The binder covers a surface of an Actinomycetota bacterium's MEKHLA domain-containing protein made up of an alanine-rich helix, the loop that follows it and the start of a strand. The binder itself is an 89-residue minibinder with three helices, of which the second and third face this target.

Target sequence: MSRVDLIKELLDSYAVRLGHELIARTGDHVEDARLLDALEAVVLAHDGAADPVFTYANEAAAALWKTTVNQLVGMPSRLSAAPEHRDARASALGAALATGVVLDYSGERQALDGSRFVIHNATLWTFVNGPGQAATFIDWSPAAV

Starting binder sequence: DARRRLIPKLRRELKKLIRAFERAEKASSDSSEVRSIKEILHVLEQLYRAATRAEDGDGSPNFNIVRARQVLRDQKRVYKKYARRLRRR

Predicted structure:
């Protein structure tokens, strides 16, 4: 699956699951990918493997996790969360697989520099044409240790 | 469908597990542990509502009972970890 095809599936699946568009689509899949890459909201996706790896990240995600898009894509997605929060995260991923969507998700995450933050009001959704999943959110706050 | 007959049992087991985690939340004096339990409860409550809709025939066609039962099984193991820690205190 090409990068543009993956992004199209991500956007199509969001529209199916949520009933509205994540972005104002242009009719040009290449331009839509550029818009998603530059979106202010964090957007991440991972495959449906037993130990999923990230397959998409936008620039907002890279900035928040203190890294680059190239470093995030291919990274095991569990490493985005501290070990003591992985069970809660796994529950959210499983529920999204079971229902298609989890709304208003909050969870503690860890950037690659070790700093911690809590994401707020995240939406998780499952791809229509495969086991992959994605998440989006705007709100987060630094974690008090 | 044989799988659909399992939905009422799943819903009841989810409710029991939710109640168990609610008791663990109340018993915990650790704020980080309480936050983790609240994250789990929020997700289980959404899954419980989805199972209720599926049982009533109003649910989304994408409700996946096999995946939901896996979540139940995994979170029962997680609950046992919390219950064990609370007994040691």
């Amino acid at each position: 699956m090409s990068r543009v095809d993956l992004i199209k599936e991500l956007l199509d699946s969001y529209a199916v699951r949520l009933g509205h568009e994540l972005i104002a689509r242009t009719g040009d899949h290449v331009e839509d990918a550029r818009l998603l890459d530059a979106l202010e909201a964090v957007v991440l996706a991972h495959d449906g493997a037993a130990d999923p790896v990230f397959t998409y990240a936008n620039e907002a995600a890279a900035a928040l996790w203190k890294t680059t898009v190239n470093q995030l894509v291919g990274m095991p997605s569990r490493l985005s969360a501290a070990p003591e929060h992985r069970d809660a995260r796994a529950s959210a991923l499983g529920a999204a697989l079971a229902t298609g969507v989890v709304l208003d998700y909050s969870g503690e995450r860890q950037a690659l520099d070790g700093s911690r933050f809590v994401i707020h009001n995240a939406t998780l959704w499952t791809f229509v044409n495969g086991p992959g999943q994605a998440a989006t959110f705007i709100d987060w706050s630094p974690a008090a240790v | 469908d044989a799988r659909r007959r399992l939905i009422p049992k799943l819903r009841r087991e989810l409710k029991k597990l939710i109640r168990a985690f609610e008791r663990a939340e109340k018993a915990s004096s650790d704020s980080s542990e309480v936050r983790s339990i609240k994250e789990i409860l929020h997700v289980l409550e959404q899954l419980y509502r989805a199972a209720t809709r599926a049982e009533d025939g109003d649910g989304s066609p994408n409700f996946n009972i096999v995946r939901a039962r896996q979540v139940l099984r995994d979170q029962k193991r997680v609950y046992k970890k919390y219950a064990r820690r609370l007994r040691r205190r």

Every structure and outcome here is a computed prediction, and none is a measurement.

In the starting design, E39, I40 and V43 of the binder's second helix lie against target A88, S91 and A92. Binder E39 also reaches target S106 and G107, while binder H42 and Q46 hydrogen-bond to the backbone of the target loop. In the binder's own loop, N64 makes a backbone hydrogen bond with target A98. The third helix then runs along the target helix, as far as a salt bridge between binder K81 and target D87. All substitutions are in the binder, and each mutant is built from and compared with the best design so far, called the incumbent.

Problem: What does R35Y, in the second helix, do to the starting design?

Solution: It is predicted to be deleterious and is dropped. The arginine only grazes target E108, whereas the tyrosine rests against target G107 and V118. The added packing brings no net gain, perhaps because a positive charge suits the neighborhood of that glutamate better.

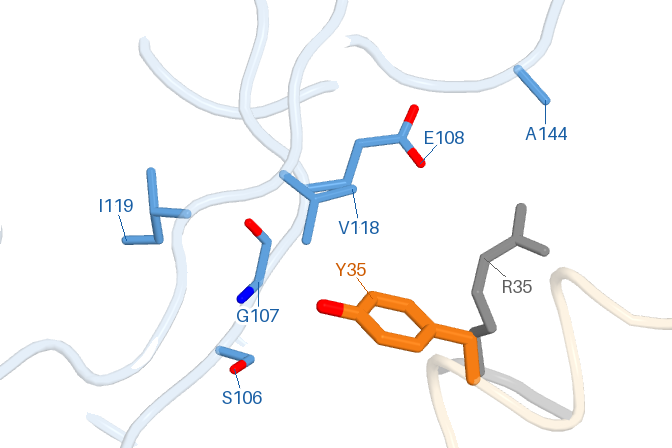
R35Y near target G107, E108 and V118, with the old side chain in gray, the new one in orange and target residues in blue. Dashes in these pictures mark polar contacts in a single prediction; the description keeps to bonds found in a majority of the models.

Problem: How does a mutant fare with L47F in the second helix and R67L and A68V in the third?

Solution: The modelled interface deteriorates sharply, so the starting design stays. Binder L47 and A68 originally brush target A98, and binder R67 lies against target L97 and A98. The mutant cannot be placed reliably on the target. Crowding at the end of the target helix is one possibility, but no single substitution can be blamed.

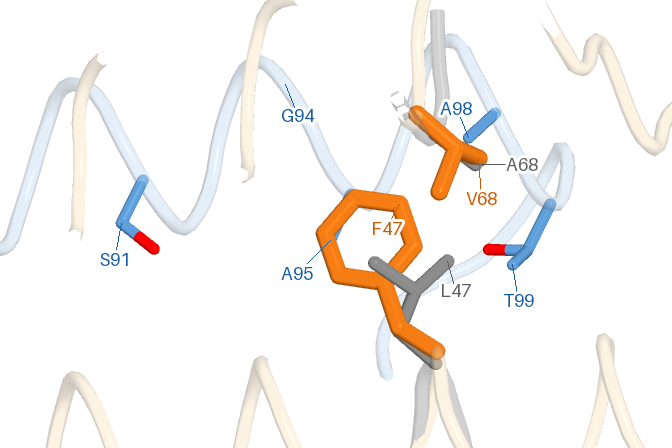
L47F and A68V with target G94, A95, A98 and T99.

Problem: What happens when A68V is combined with I18R in the first helix and S31P in the second?

Solution: The modelled interface improves, and this mutant becomes the incumbent. Binder positions 18 and 31 have no lasting target contact before or after, and V68 skims target A98 as the alanine does.

The differences appear elsewhere. Binder S32 gains a hydrogen bond to target H85, binder L47 settles against target A95, and binder N62 replaces A50 and F63 against target T99. This suggests a small shift in how the binder sits, which cannot be credited to any one substitution.

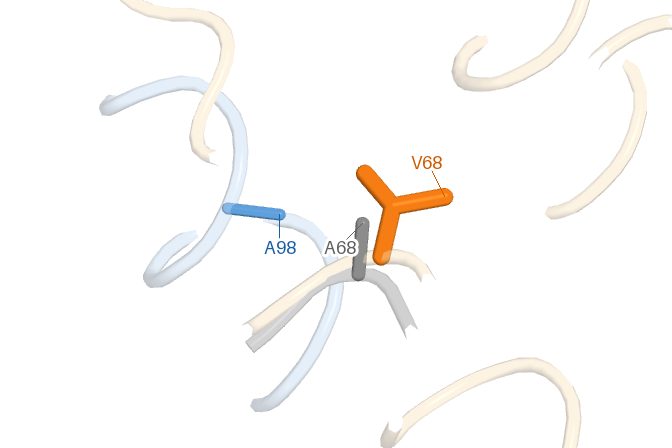
A68V beside target A98.

Problem: What is the effect of S36T, which adds a methyl group in the second helix?

Solution: The substitution is predicted to be deleterious and is not kept. Serine rests against target H85, while threonine hydrogen-bonds to it. The branched side chain may fit this spot, or the helix, less comfortably, outweighing the new bond.

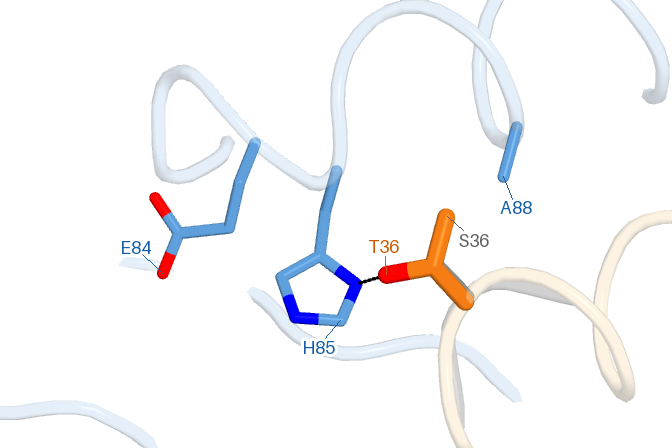
S36T with target E84, H85 and A88.

Problem: What follows from E39L in the second helix, F63L in the loop and Q75E in the third helix?

Solution: The modelled interface deteriorates greatly, and the incumbent stands. Binder E39 hydrogen-bonds to target H85, Y105 and the backbone of E108. Leucine cannot make these bonds and retains only packing against target A88 and S106. Binder position 63 stays marginal, and E75 adds a hydrogen bond to target S91. Losing the polar network at position 39 is the likeliest cause, though it is not tested alone.

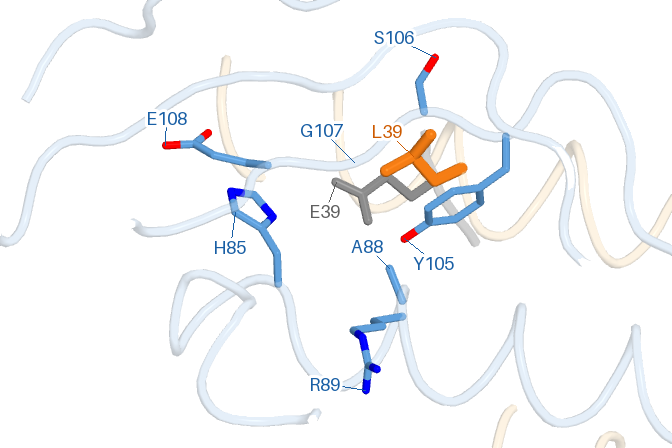
E39L among target H85, A88, Y105, S106 and E108.

Problem: How does the interface respond to S32R and Q46F in the second helix with N64Y in the loop?

Solution: This mutant is predicted to be strongly deleterious and is discarded. In the incumbent, these binder positions hydrogen-bond to target H85, the L103 backbone and the A98 backbone, respectively. All three replacements are larger and may not fit, but the mutant has no dependable placement from which to read new contacts.

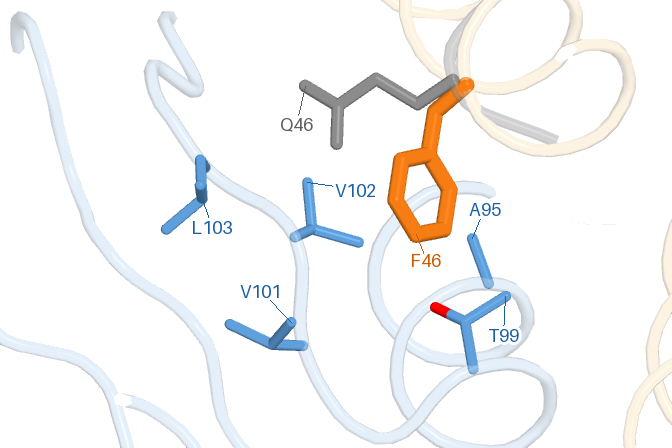
Q46F, laid onto the incumbent's pose, near target V101, V102 and L103.

Problem: What if Q46F comes with two tryptophans, V43W in the second helix and N64W in the loop?

Solution: The modelled interface deteriorates severely, leaving the incumbent in place. Binder V43 normally sits against target S91 and A92, while binder Q46 and N64 bond to the target backbone. No convincing arrangement emerges for the mutant. Large rings facing such small target residues could plausibly hold the helices apart.

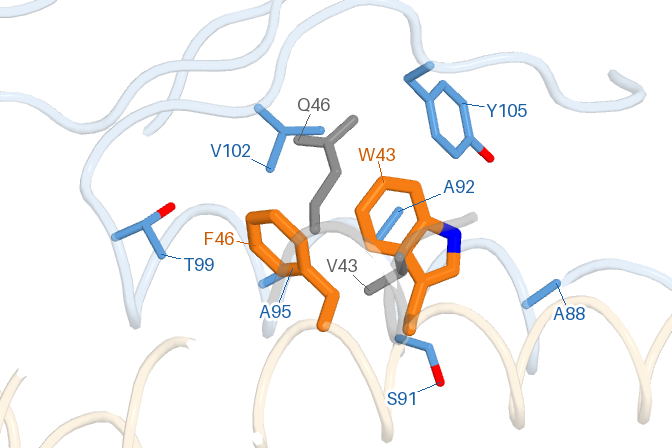
V43W and Q46F with target S91, A92, A95, V102 and Y105.

Problem: What do the polar substitutions S32Q, Q46T and L47Q do in the second helix?

Solution: Together they are predicted to be highly deleterious, and none is kept. They alter the binder residues that bond to target H85 and L103, and put an amide where leucine covers target A95. Burying a polar group against alanine may be costly, but the mutant's position is too uncertain to confirm this.

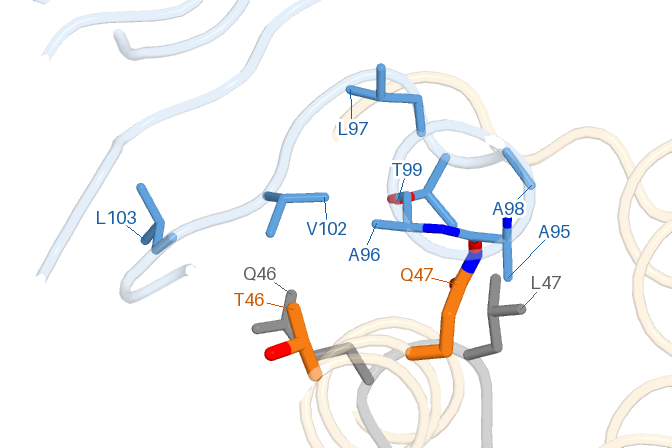
L47Q and Q46T near target A95, T99, V102 and L103.

Problem: How does the pair E39K and L47A, also in the second helix, perform?

Solution: The modelled interface deteriorates by a wide margin, and the incumbent remains. Lysine reverses the charge of the residue that bonds to target H85, Y105 and E108, and alanine shortens the side chain covering target A95. Either could matter, and the mutant yields no trustworthy complex to distinguish them.

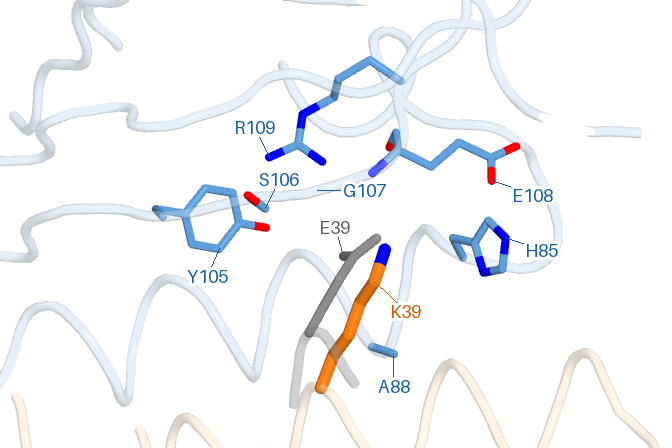
E39K with target H85, Y105, E108 and R109.

Problem: What comes of replacing two binder arginines, with R53L in the second helix and R88A in the third?

Solution: The pair is predicted to be beneficial and joins the incumbent. Neither position touches the target consistently, before or after. Binder Q46 gains packing against target V102, and binder E39 loses its hydrogen bond to target H85. These contacts do not clearly explain the gain.

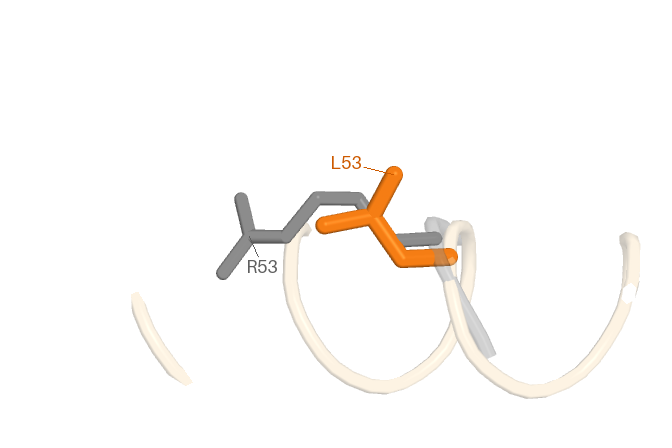
R53L, with no target residue close enough to be drawn.

Problem: What does Q75L do in the third helix?

Solution: The modelled interface improves, and the substitution is carried forward. Both glutamine and leucine lie against target S91, while elsewhere binder N62 stops packing against target T99. Leucine favors helices and has no polar group to bury, which may suit this close approach to the target helix.

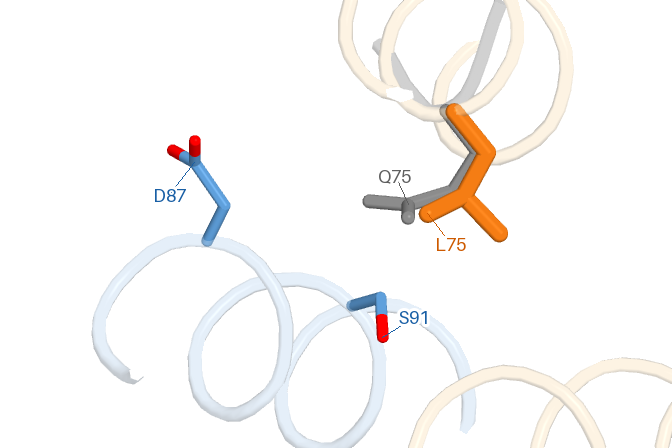
Q75L beside target D87 and S91.

Problem: What is the result of K38E and Q46S in the second helix with G59A in the loop?

Solution: The combination is predicted to be neutral, so the incumbent is retained. Binder positions 38 and 59 make no steady contact in either form. Serine at 46 loses the hydrogen bond to the target L103 backbone and only brushes target V102, while binder N62 gains contact with target G100. The glutamine's contacts seem dispensable, unless the other changes compensate.

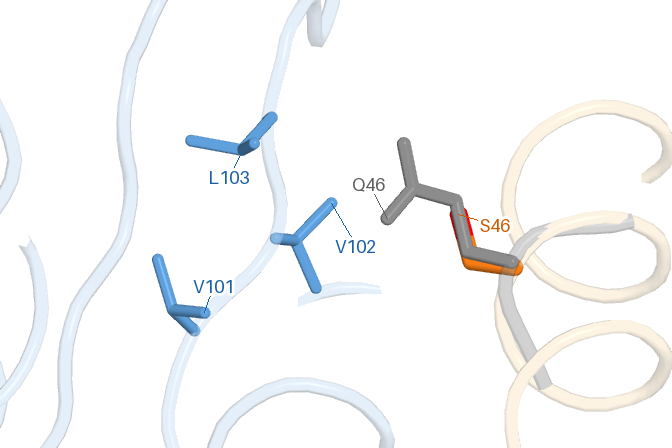
Q46S with target V101, V102 and L103.

Problem: How does R35Y behave in the present incumbent?

Solution: It is predicted to be deleterious here too and is set aside. Binder R35 now forms a salt bridge with target E108, which tyrosine scarcely reaches, and binder H42 loses its packing against target Y105. This supports a preference for positive charge at position 35.

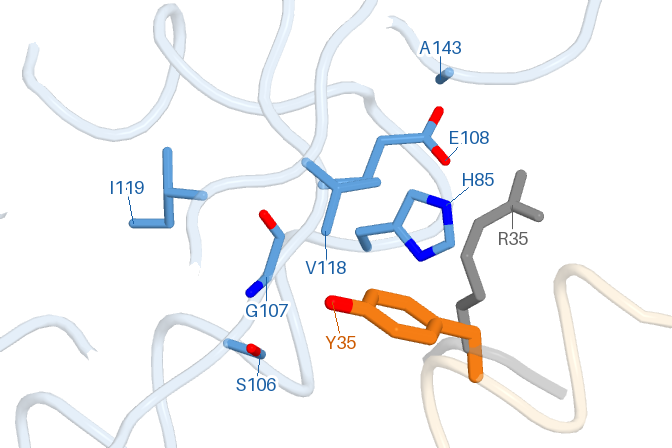
R35Y near target H85, G107, E108 and V118.

Problem: What happens with V43S in the second helix and S60N and N62D in the loop?

Solution: The modelled interface deteriorates, and the mutant is dropped. Where valine packs against target S91 and A92, serine hydrogen-bonds to S91 and the A92 backbone. Binder position 62 trades a hydrogen bond with target R17 for a salt bridge, and position 60 still only skims target T99. Binder H42 loses its bond to the target D104 backbone. The new polar contacts may not repay the loss of valine's nonpolar bulk, although that change is not isolated.

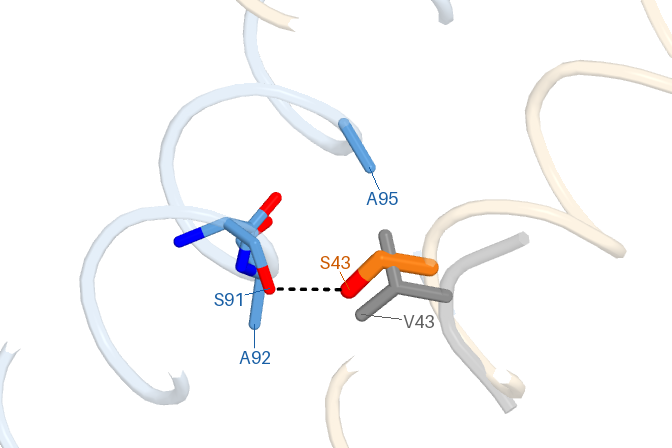
V43S with target S91, A92 and A95.

Problem: What is the effect of K81Y in the third helix?

Solution: The substitution is predicted to be deleterious, so lysine stays. It forms a salt bridge with target D87, whereas tyrosine finds no stable partner. With nothing else substituted, the lost charge pair is the probable reason.

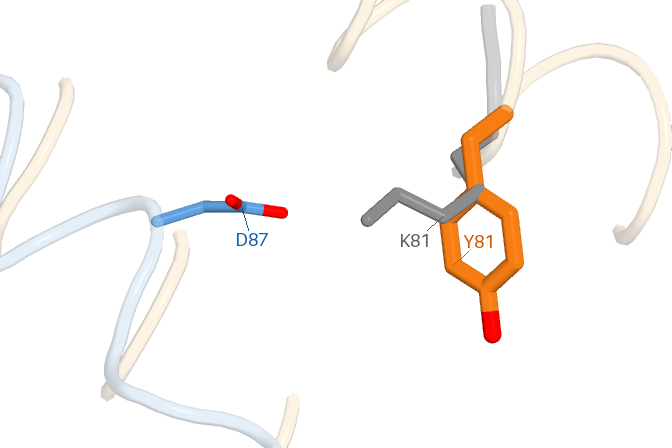
K81Y near target D87.

Problem: What if R35Y is paired with K38E, about one helical turn away?

Solution: The modelled interface deteriorates, and the incumbent holds. Tyrosine hydrogen-bonds to the target G107 backbone and lies against target G107, E108 and V118, while binder position 38 remains out of steady contact. The salt bridge to target E108 disappears, as does the packing of binder H42 against target Y105. Even a well-seated ring appears not to make up for the arginine.

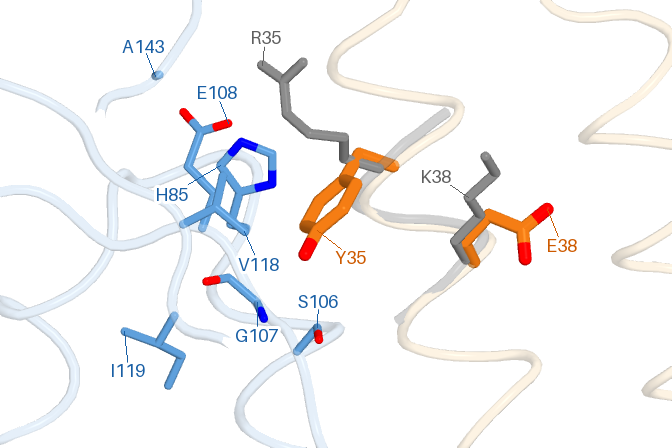
R35Y and K38E with target G107, E108 and V118.

Problem: How does H42S, in the second helix, affect the design?

Solution: It is predicted to be neutral, and the incumbent keeps its histidine. That residue bonds to the backbone of target L103 and D104 and rests against target D104 and Y105, while serine holds none of these contacts. The contacts alone do not explain the result, but it suggests they contribute little on balance.

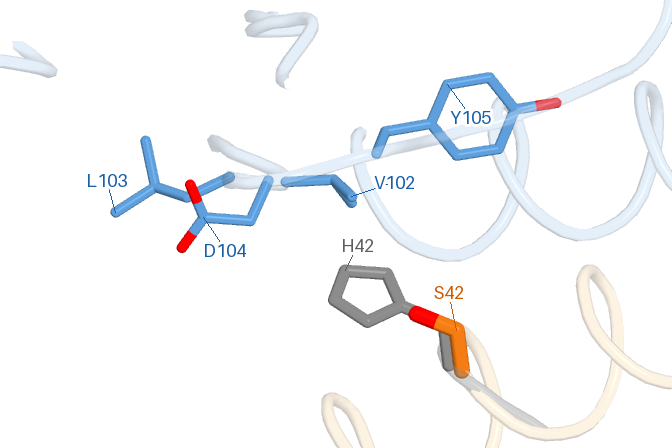
H42S beside target L103, D104 and Y105.

Problem: What do R35Y and V43I in the second helix do together with V66P in the third?

Solution: The mutant is predicted to be deleterious and is not adopted. Tyrosine again exchanges the salt bridge with target E108 for packing and a bond to the target G107 backbone. Isoleucine keeps valine's contacts and adds target V102. Binder position 66 has no steady contact either way, though proline could strain its helix. R35Y is unfavorable alone, so the effects of the other two remain unclear.

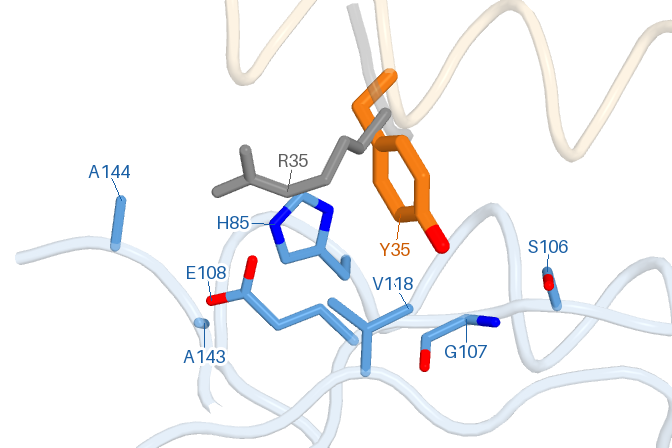
R35Y with target S106, G107, E108 and V118.

The best design overall is the incumbent carrying I18R, S31P, R53L, A68V, Q75L and R88A. Its interface is modelled with confidence and is predicted to be far better than that of the start.

Final binder sequence: DARRRLIPKLRRELKKLRRAFERAEKASSDPSEVRSIKEILHVLEQLYRAATLAEDGDGSPNFNIVRVRQVLRDLKRVYKKYARRLRAR

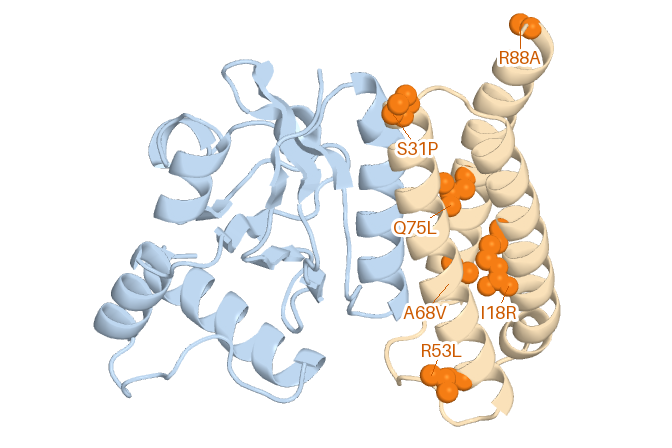
The whole final complex, with the target in pale blue, the binder in pale orange and the side chains that differ from the start as orange spheres.

Against this target, the predictions favor a binder with an aliphatic center and polar or charged residues around it. Binder I40, V43, L47, V71 and L75 cover the small target residues A88, S91, A92, G94 and A95, with leucine at 75 supported by a single substitution. Binder N64 and R67 hold the end of that helix around target A98. The predictions also favor arginine at binder position 35 opposite target E108, lysine at 81 opposite target D87, and serine over threonine at 36 beside target H85. Glutamate at 39, which bonds to target Y105 and nearby backbone, looks important too, though that evidence comes from combined substitutions.

Binder positions 42 and 46 appear to tolerate serine, and positions outside the interface are worth varying, since gains can come with little direct contact. The predictions disfavor tyrosine in place of either salt bridge. They also disfavor combinations that remove the glutamate at 39, make 43 or 47 polar, or bring aromatic rings to 43, 46, 47 or 64.